Client: Which surface does this minibinder cover on its target, a DNA-binding response regulator of the OmpR family from Sphingomonadales?

The target: MTFATSPARRSILIVEDEAMIAMMLEEFLETLGHQVRGVAATLTEARDRVRDGGFDLAILDCHLDGEEVWPIAEMLDRADIPFILSSGGAMDEVPAPFAGRPMLAKPYTIGTISDILAASGEK

The starting binder: SLPYVSVGQLERKLRDIVEEFRDTMTGAQFEAAEMIATVIRESEGNQPILRALLRALERYRPRAAAQ

Here is the predicted structure of the unmutated complex.
Amino acid sequence: MTFATSPARRSILIVEDEAMIAMMLEEFLETLGHQVRGVAATLTEARDRVRDGGFDLAILDCHLDGEEVWPIAEMLDRADIPFILSSGGAMDEVPAPFAGRPMLAKPYTIGTISDILAASGEK
Amino acid sequence: SLPYVSVGQLERKLRDIVEEFRDTMTGAQFEAAEMIATVIRESEGNQPILRALLRALERYRPRAAAQ
Repeated sequence: MTFATSPARRSILIVEDEAMIAMMLEEFLETLGHQVRGVAATLTEARDRVRDGGFDLAILDCHLDGEEVWPIAEMLDRADIPFILSSGGAMDEVPAPFAGRPMLAKPYTIGTISDILAASGEK
Repeated sequence: SLPYVSVGQLERKLRDIVEEFRDTMTGAQFEAAEMIATVIRESEGNQPILRALLRALERYRPRAAAQ
């Protein structure tokens, strides 16, 4: 008999430059029972948050205020921290090293967020 | 006891808030407004979802400070 466990509560970093979208995602994640470690709206903030740690999953917007998010993805890979990519369109180009990562297509719903988190948490 | 807020009243309040923001949104923020409309439609009356969206919009709402 294994110990009964509650569904894992994640500590999640959000990297998103649109404040309304970030606040919506934060509220949905909290409604699902997760904790939001923080929101980074710029590449510099995201680097600082990854270096500081304290989260076990990141959600990365592929379009970050005119900057490429891929240096952040590379840092997360080096730190062995999983991440989910967020895309607003089919034309977002994902570099080959990251082409297999979970993708959360906009517009989100709480259901699509819940599904991708469950799939990511199981592995 | 207090009156219950129907799902329809909650959905209308959310849409009114989005329309209030239209005068202050940049074109770059219009994607977020479309996303909100999609969430309302897809929620199918789920009050926890709609209330989470309301909390997010109230945090974002432009300041009402007039000079």

Consultant: Its second and third helices cover a hydrophobic patch formed by the target's Met20, Ile21, Met23, Met24 and Phe28, bordered by Glu26, Glu27 and the stretch from Lys106 to Ile110. All the structures and binding effects here come from computation, not measurement.

Client: The binder's Met35 rests against the target's Ile21, Met24, Lys106, Pro107 and Tyr108. Would methionine 35 to tryptophan disrupt binding?

Consultant: No, predicted binding looks undisturbed. Tryptophan gains a hydrogen bond to the target's Tyr108 backbone but loses Lys106, and some neighboring packing goes too. These changes may cancel, and Met35 stays.

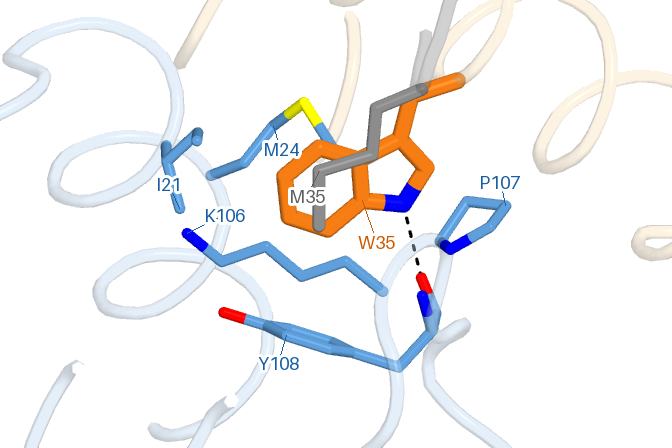
Methionine 35 to tryptophan, old side chain gray and new orange, with target Ile21, Met24, Lys106, Pro107 and Tyr108 in blue. Only one of the repeated predictions is pictured each time, with dashes for its possible hydrogen bonds; the description keeps to bonds found in a majority of the models.

Client: Is tyrosine 60 to isoleucine likely to make the binder stickier? The tyrosine lies across the target's Ala19, Met20 and Met23.

Consultant: Yes, it is predicted to be stickier, and this candidate becomes the working design. Isoleucine keeps only Met20, but the binder's Val39 now reaches target Met24, and its Ile49 reaches target Phe28. A smaller side chain may let the helices settle more comfortably.

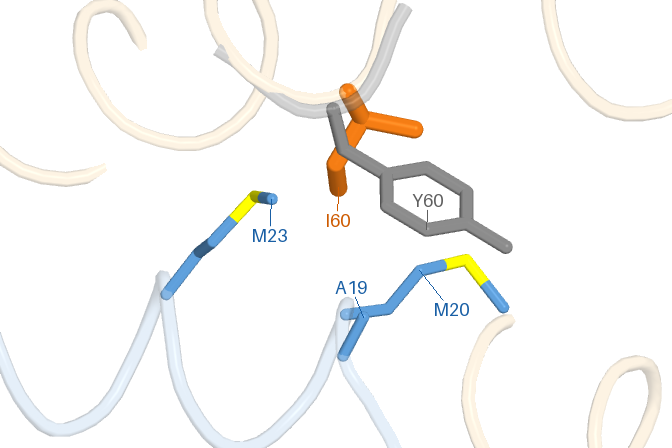
Tyrosine 60 to isoleucine, with target Ala19, Met20 and Met23.

Client: The binder's Ala33 just grazes target Met20. Can a candidate changing alanine 33 to tyrosine out-bind the working design?

Consultant: No, it falls short in the predictions. Tyrosine packs against Met20 while the binder's Gln29 loses that contact, so the ring may simply displace a neighbor.

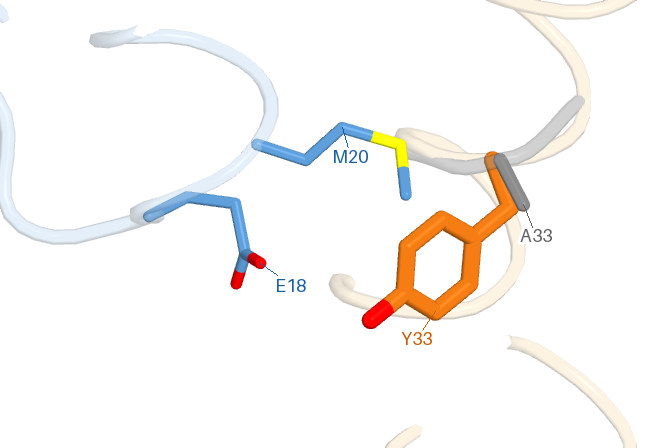
Alanine 33 to tyrosine, with target Glu18 and Met20.

Client: The binder's Arg55 forms a salt bridge with target Glu27 and a hydrogen bond to Thr31. Would arginine 55 to leucine hurt the grip?

Consultant: Yes, it is expected to weaken binding. Leucine still leans on Glu27 but can make neither polar interaction, which probably matters in this version of the binder.

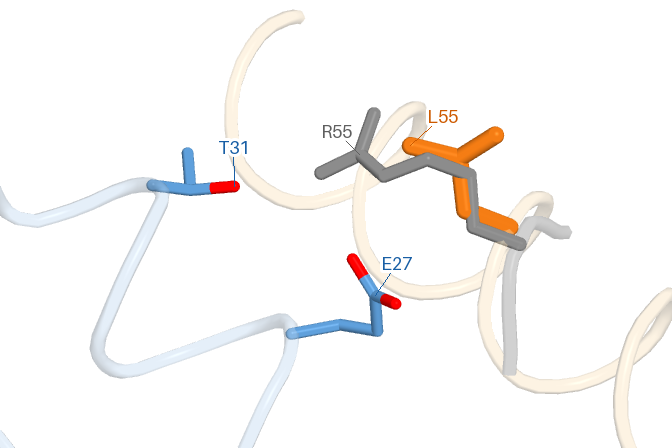
Arginine 55 to leucine, with target Glu27 and Thr31.

Client: Does arginine 59 to glycine bring stronger binding? That arginine lies on the target's Met23 and pairs with Glu26 and Glu27.

Consultant: No, computed binding weakens. Glycine hardly reaches Met23 and loses both salt bridges. Its flexibility may also unsettle the third helix.

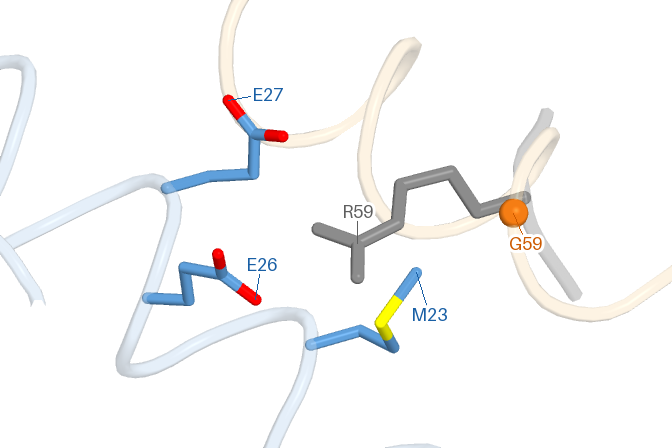
Arginine 59 to glycine, with target Met23, Glu26 and Glu27.

Client: Starting from those same contacts, would arginine 59 to methionine disrupt binding?

Consultant: Yes, predicted binding suffers. This candidate has no reliable modelled pose, though, so its contacts cannot tell us why.

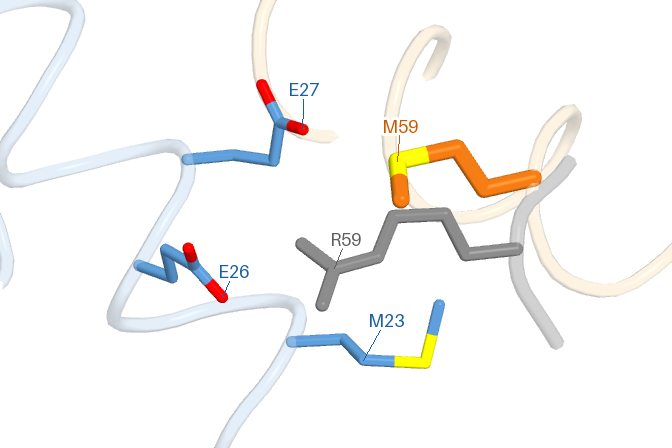
Arginine 59 to methionine, with target Met23, Glu26 and Glu27.

Client: The binder's Ile49 touches the target's Phe28, Thr31 and Ile110. Is isoleucine 49 to alanine likely to make it stickier?

Consultant: Yes, far stickier by prediction, and the mutation joins the working design. Alanine retains only Ile110, while the binder's Thr38 comes back against target Pro107. Less bulk here plausibly lets the whole binder seat better.

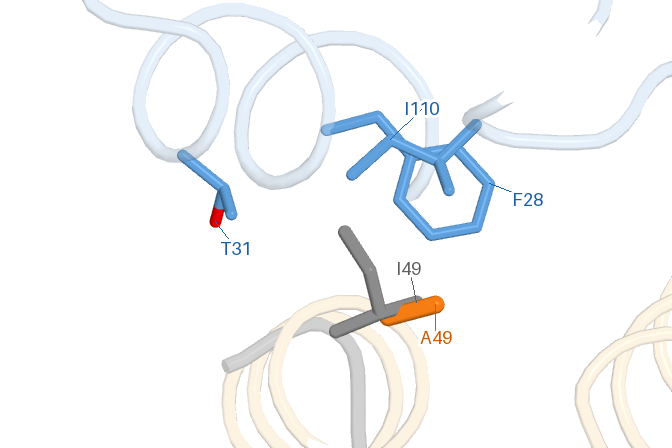
Isoleucine 49 to alanine, with target Phe28, Thr31 and Ile110.

Client: Late in the binder's third helix, Ala64 has no lasting target contact. Can alanine 64 to leucine beat the working design?

Consultant: Yes, it is predicted to, and it is carried forward. Leucine only brushes target Met20, but the binder's Gln29 and Ala32 now meet that residue, and its Arg63 meets target Met23. The benefit looks indirect, perhaps a shift in how the helices sit.

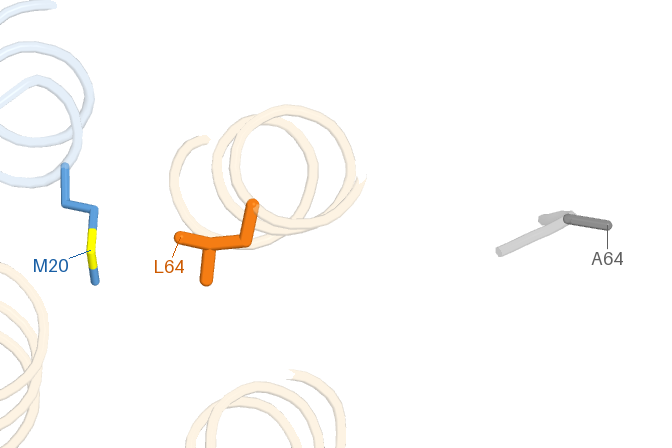
Alanine 64 to leucine near target Met20, with the old binder laid onto the new pose.

Client: Would alanine 28 to lysine hurt the grip? The alanine, in the second helix, scarcely reaches target Glu18.

Consultant: No, modelled binding holds steady. Lysine forms a salt bridge with target Asp17, but the cost of shedding water may offset it. Ala28 stays.

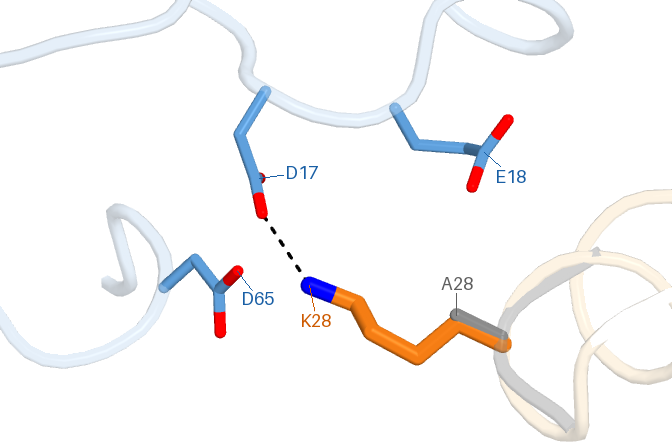
Alanine 28 to lysine, with target Asp17, Glu18 and Asp65.

Client: The binder's Arg55 still holds target Glu27 and Thr31. Does arginine 55 to valine strengthen binding?

Consultant: No, predicted binding matches the working design, which keeps arginine. Valine touches Glu27 without either polar bond, just as leucine does. The intervening mutations may make those bonds dispensable, but side chain and background both differ, so the cause is uncertain.

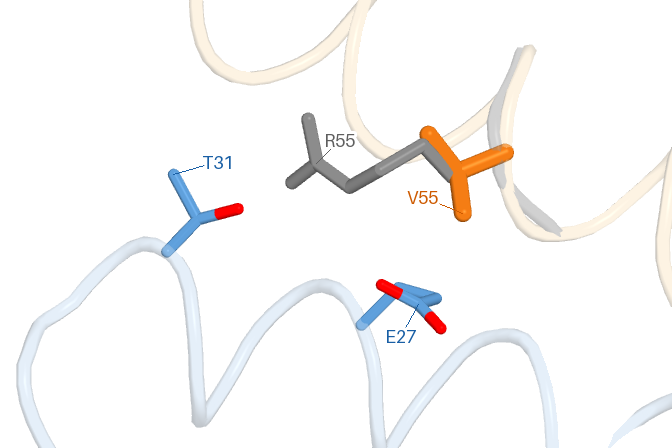
Arginine 55 to valine, with target Glu27 and Thr31.

Client: Would arginine 59 to methionine disrupt binding now that the binder carries Ala49 and Leu64? The arginine still engages target Met23, Glu26 and Glu27.

Consultant: No, here computed binding looks undisturbed. Methionine lies against Met23 and Glu27 without salt bridges. Since the same mutation fares worse in the earlier background, a better-seated binder may depend less on this charge. Arg59 is retained.

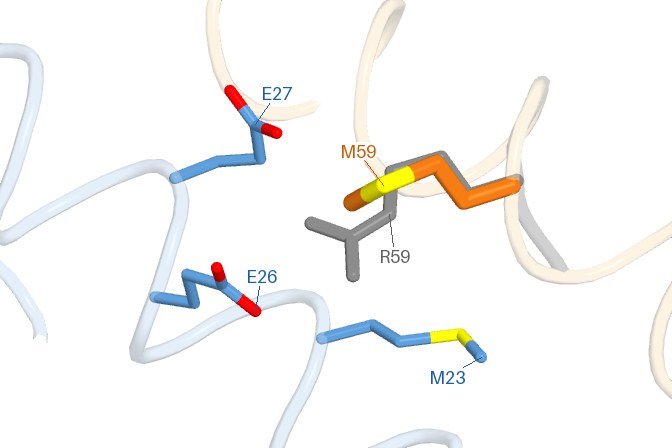
Arginine 59 to methionine, beside target Met23, Glu26 and Glu27.

Client: The binder's Ala52 sits against target Glu27 and Phe28. Is alanine 52 to phenylalanine likely to make it stickier?

Consultant: No, it is predicted to be far less sticky. The ring contacts the target's Glu27 and Thr31 and loses Phe28. It probably cannot fit where the methyl group nestles.

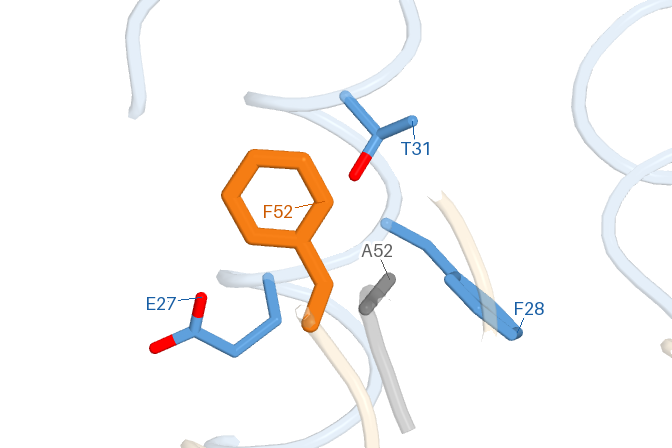
Alanine 52 to phenylalanine, with target Glu27, Phe28 and Thr31.

Client: The binder's Ala49 touches only target Ile110. Can a candidate changing alanine 49 to tryptophan out-bind the working design?

Consultant: No, its modelled binding falls short, although tryptophan reaches the target's Phe28, Thr31, Leu32, Ile110 and Ile113. As with isoleucine, more contact accompanies a poorer result, suggesting that bulk here interferes with seating.

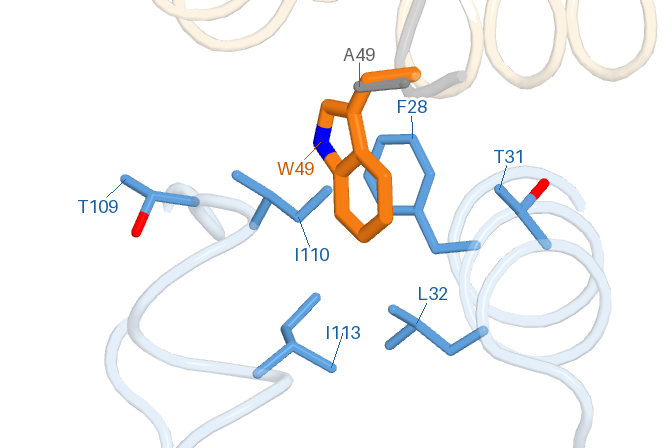
Alanine 49 to tryptophan, with target Phe28, Thr31, Leu32, Ile110 and Ile113.

Client: Would serine 1 to glycine hurt the grip? This end of the binder makes no consistent target contact.

Consultant: No, binding is expected to hold steady. Glycine finds no stable contact either, presumably being too distant to matter. Ser1 remains.

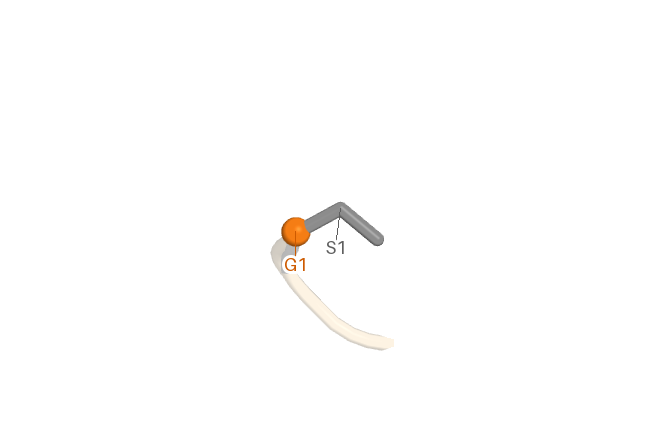
Serine 1 to glycine, with no target residue near enough to draw.

Client: Does proline 48 to glutamate bring stronger binding? The proline, in the third helix, skims target Thr31.

Consultant: No, computed binding is about the same. Glutamate also only skims Thr31 and apparently finds no partner for its charge, so Pro48 stays.

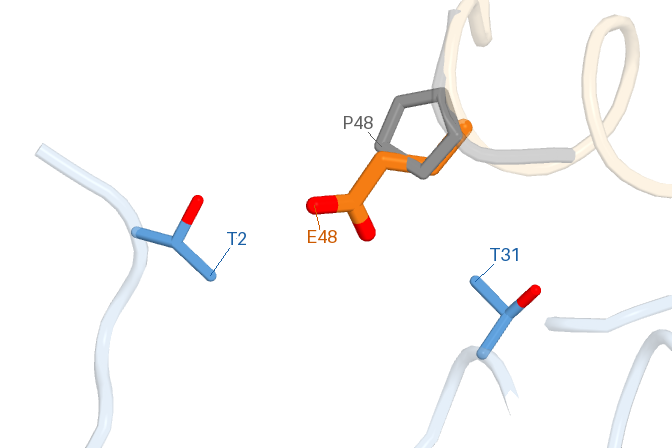
Proline 48 to glutamate, with target Thr2 and Thr31.

Client: The binder's Leu53 presses against target Met24 and Phe28. Would leucine 53 to tyrosine disrupt binding?

Consultant: Yes, severely, according to the prediction. Tyrosine keeps both contacts, but the binder's Val39 loses them, and its Thr38 leaves target Pro107. The larger, more polar ring probably crowds the second helix off the patch.

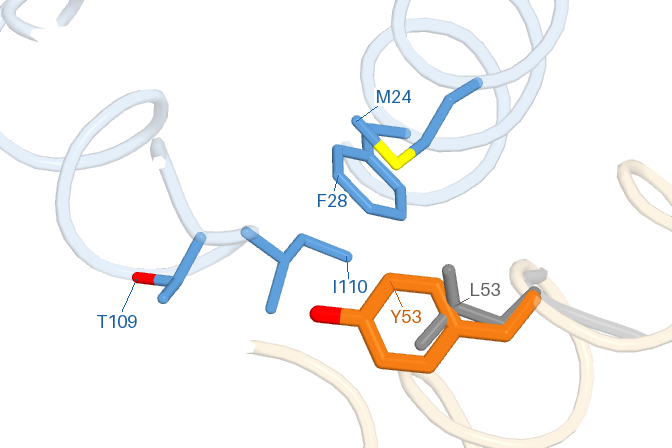
Leucine 53 to tyrosine, with target Met24, Phe28, Thr109 and Ile110.

Client: Is alanine 33 to leucine likely to make the binder stickier? The alanine is still at the fringe of target Met20.

Consultant: No, predicted binding is unchanged, and Ala33 stays. The binder's Leu33 and Leu64 both settle against Met20 without evident benefit. Leucine seems easier to accommodate here than tyrosine, though the backgrounds differ.

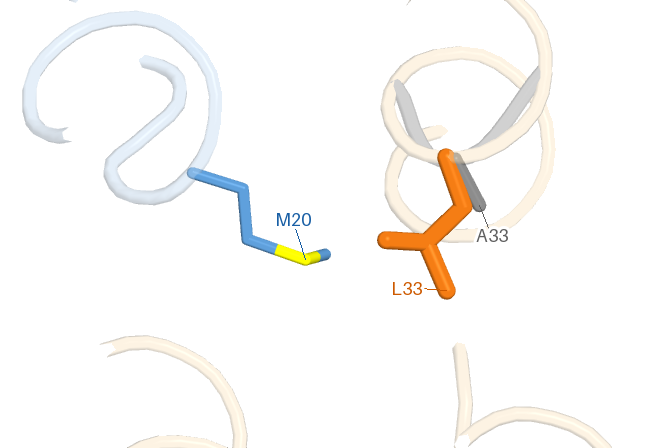
Alanine 33 to leucine, with target Met20.

Client: The binder's Arg63 lies along target Ala19 and Met23. Can arginine 63 to lysine outdo the working design?

Consultant: No, the predictions give a tie, so Arg63 remains. Lysine loses Ala19 but keeps Met23, where either long side chain may serve.

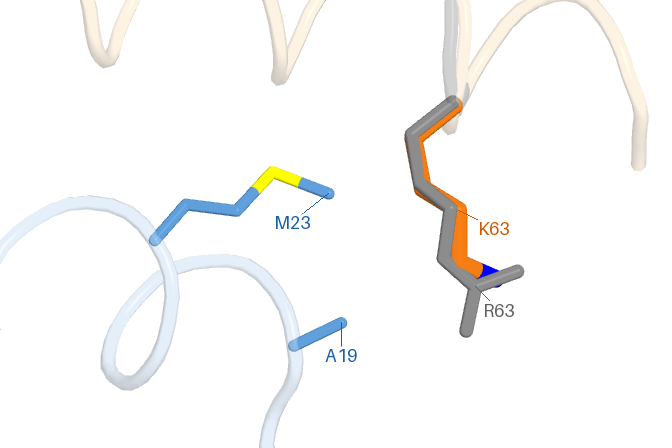
Arginine 63 to lysine, with target Ala19 and Met23.

Client: Would glutamate 42 to alanine hurt the grip? This second-helix residue now makes only glancing contact with target Thr109.

Consultant: No, modelled binding holds. Alanine is equally marginal against Thr109, suggesting the position contributes little. The mutation is not kept.

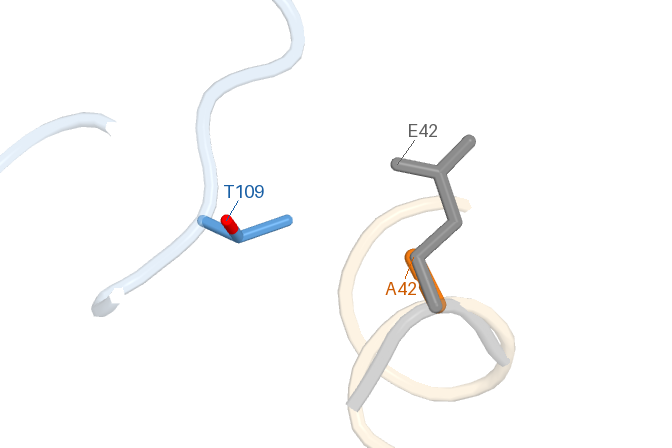
Glutamate 42 to alanine, with target Thr109.

Client: Which candidate comes out best overall?

Consultant: The one combining tyrosine 60 to isoleucine, isoleucine 49 to alanine and alanine 64 to leucine. It is predicted to bind far better than the start, with a confidently modelled interface.

Its sequence: SLPYVSVGQLERKLRDIVEEFRDTMTGAQFEAAEMIATVIRESEGNQPALRALLRALERIRPRLAAQ

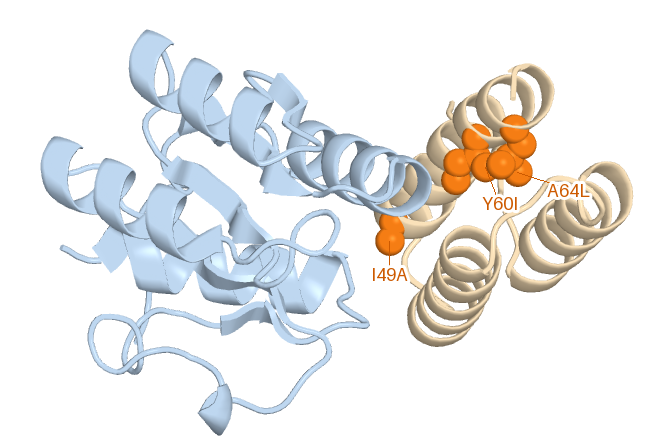
The final complex, target pale blue and binder pale orange, with side chains that differ from the start as orange spheres.

Client: So what does this target want from a binder?

Consultant: The predictions favor a close-fitting hydrophobic face with modest side chains. At its center, the binder's Val39 and Leu53 share target Met24 and Phe28, flanked by the binder's small Ala49, Ala52 and Ala56. Binder Met35 and Thr38 cover the target loop around Pro107. Binder Gln29, Ala32, Ile36 and Ile60 surround target Met20, with isoleucine preferred over tyrosine at 60 and leucine at 64 apparently helping indirectly.

At the rim, the binder's Arg55 and Arg59 complement the target's glutamates, although the best design tolerates valine at 55 or methionine at 59. Adding charge at binder positions 28 or 48 brings no predicted gain.

The predictions argue most strongly against aromatic rings at binder positions 52 and 53, and also against bulk at 49, tyrosine at 33 and glycine at 59. They favor side chains that let both helices fit the patch together, even when a larger one would touch more of the target.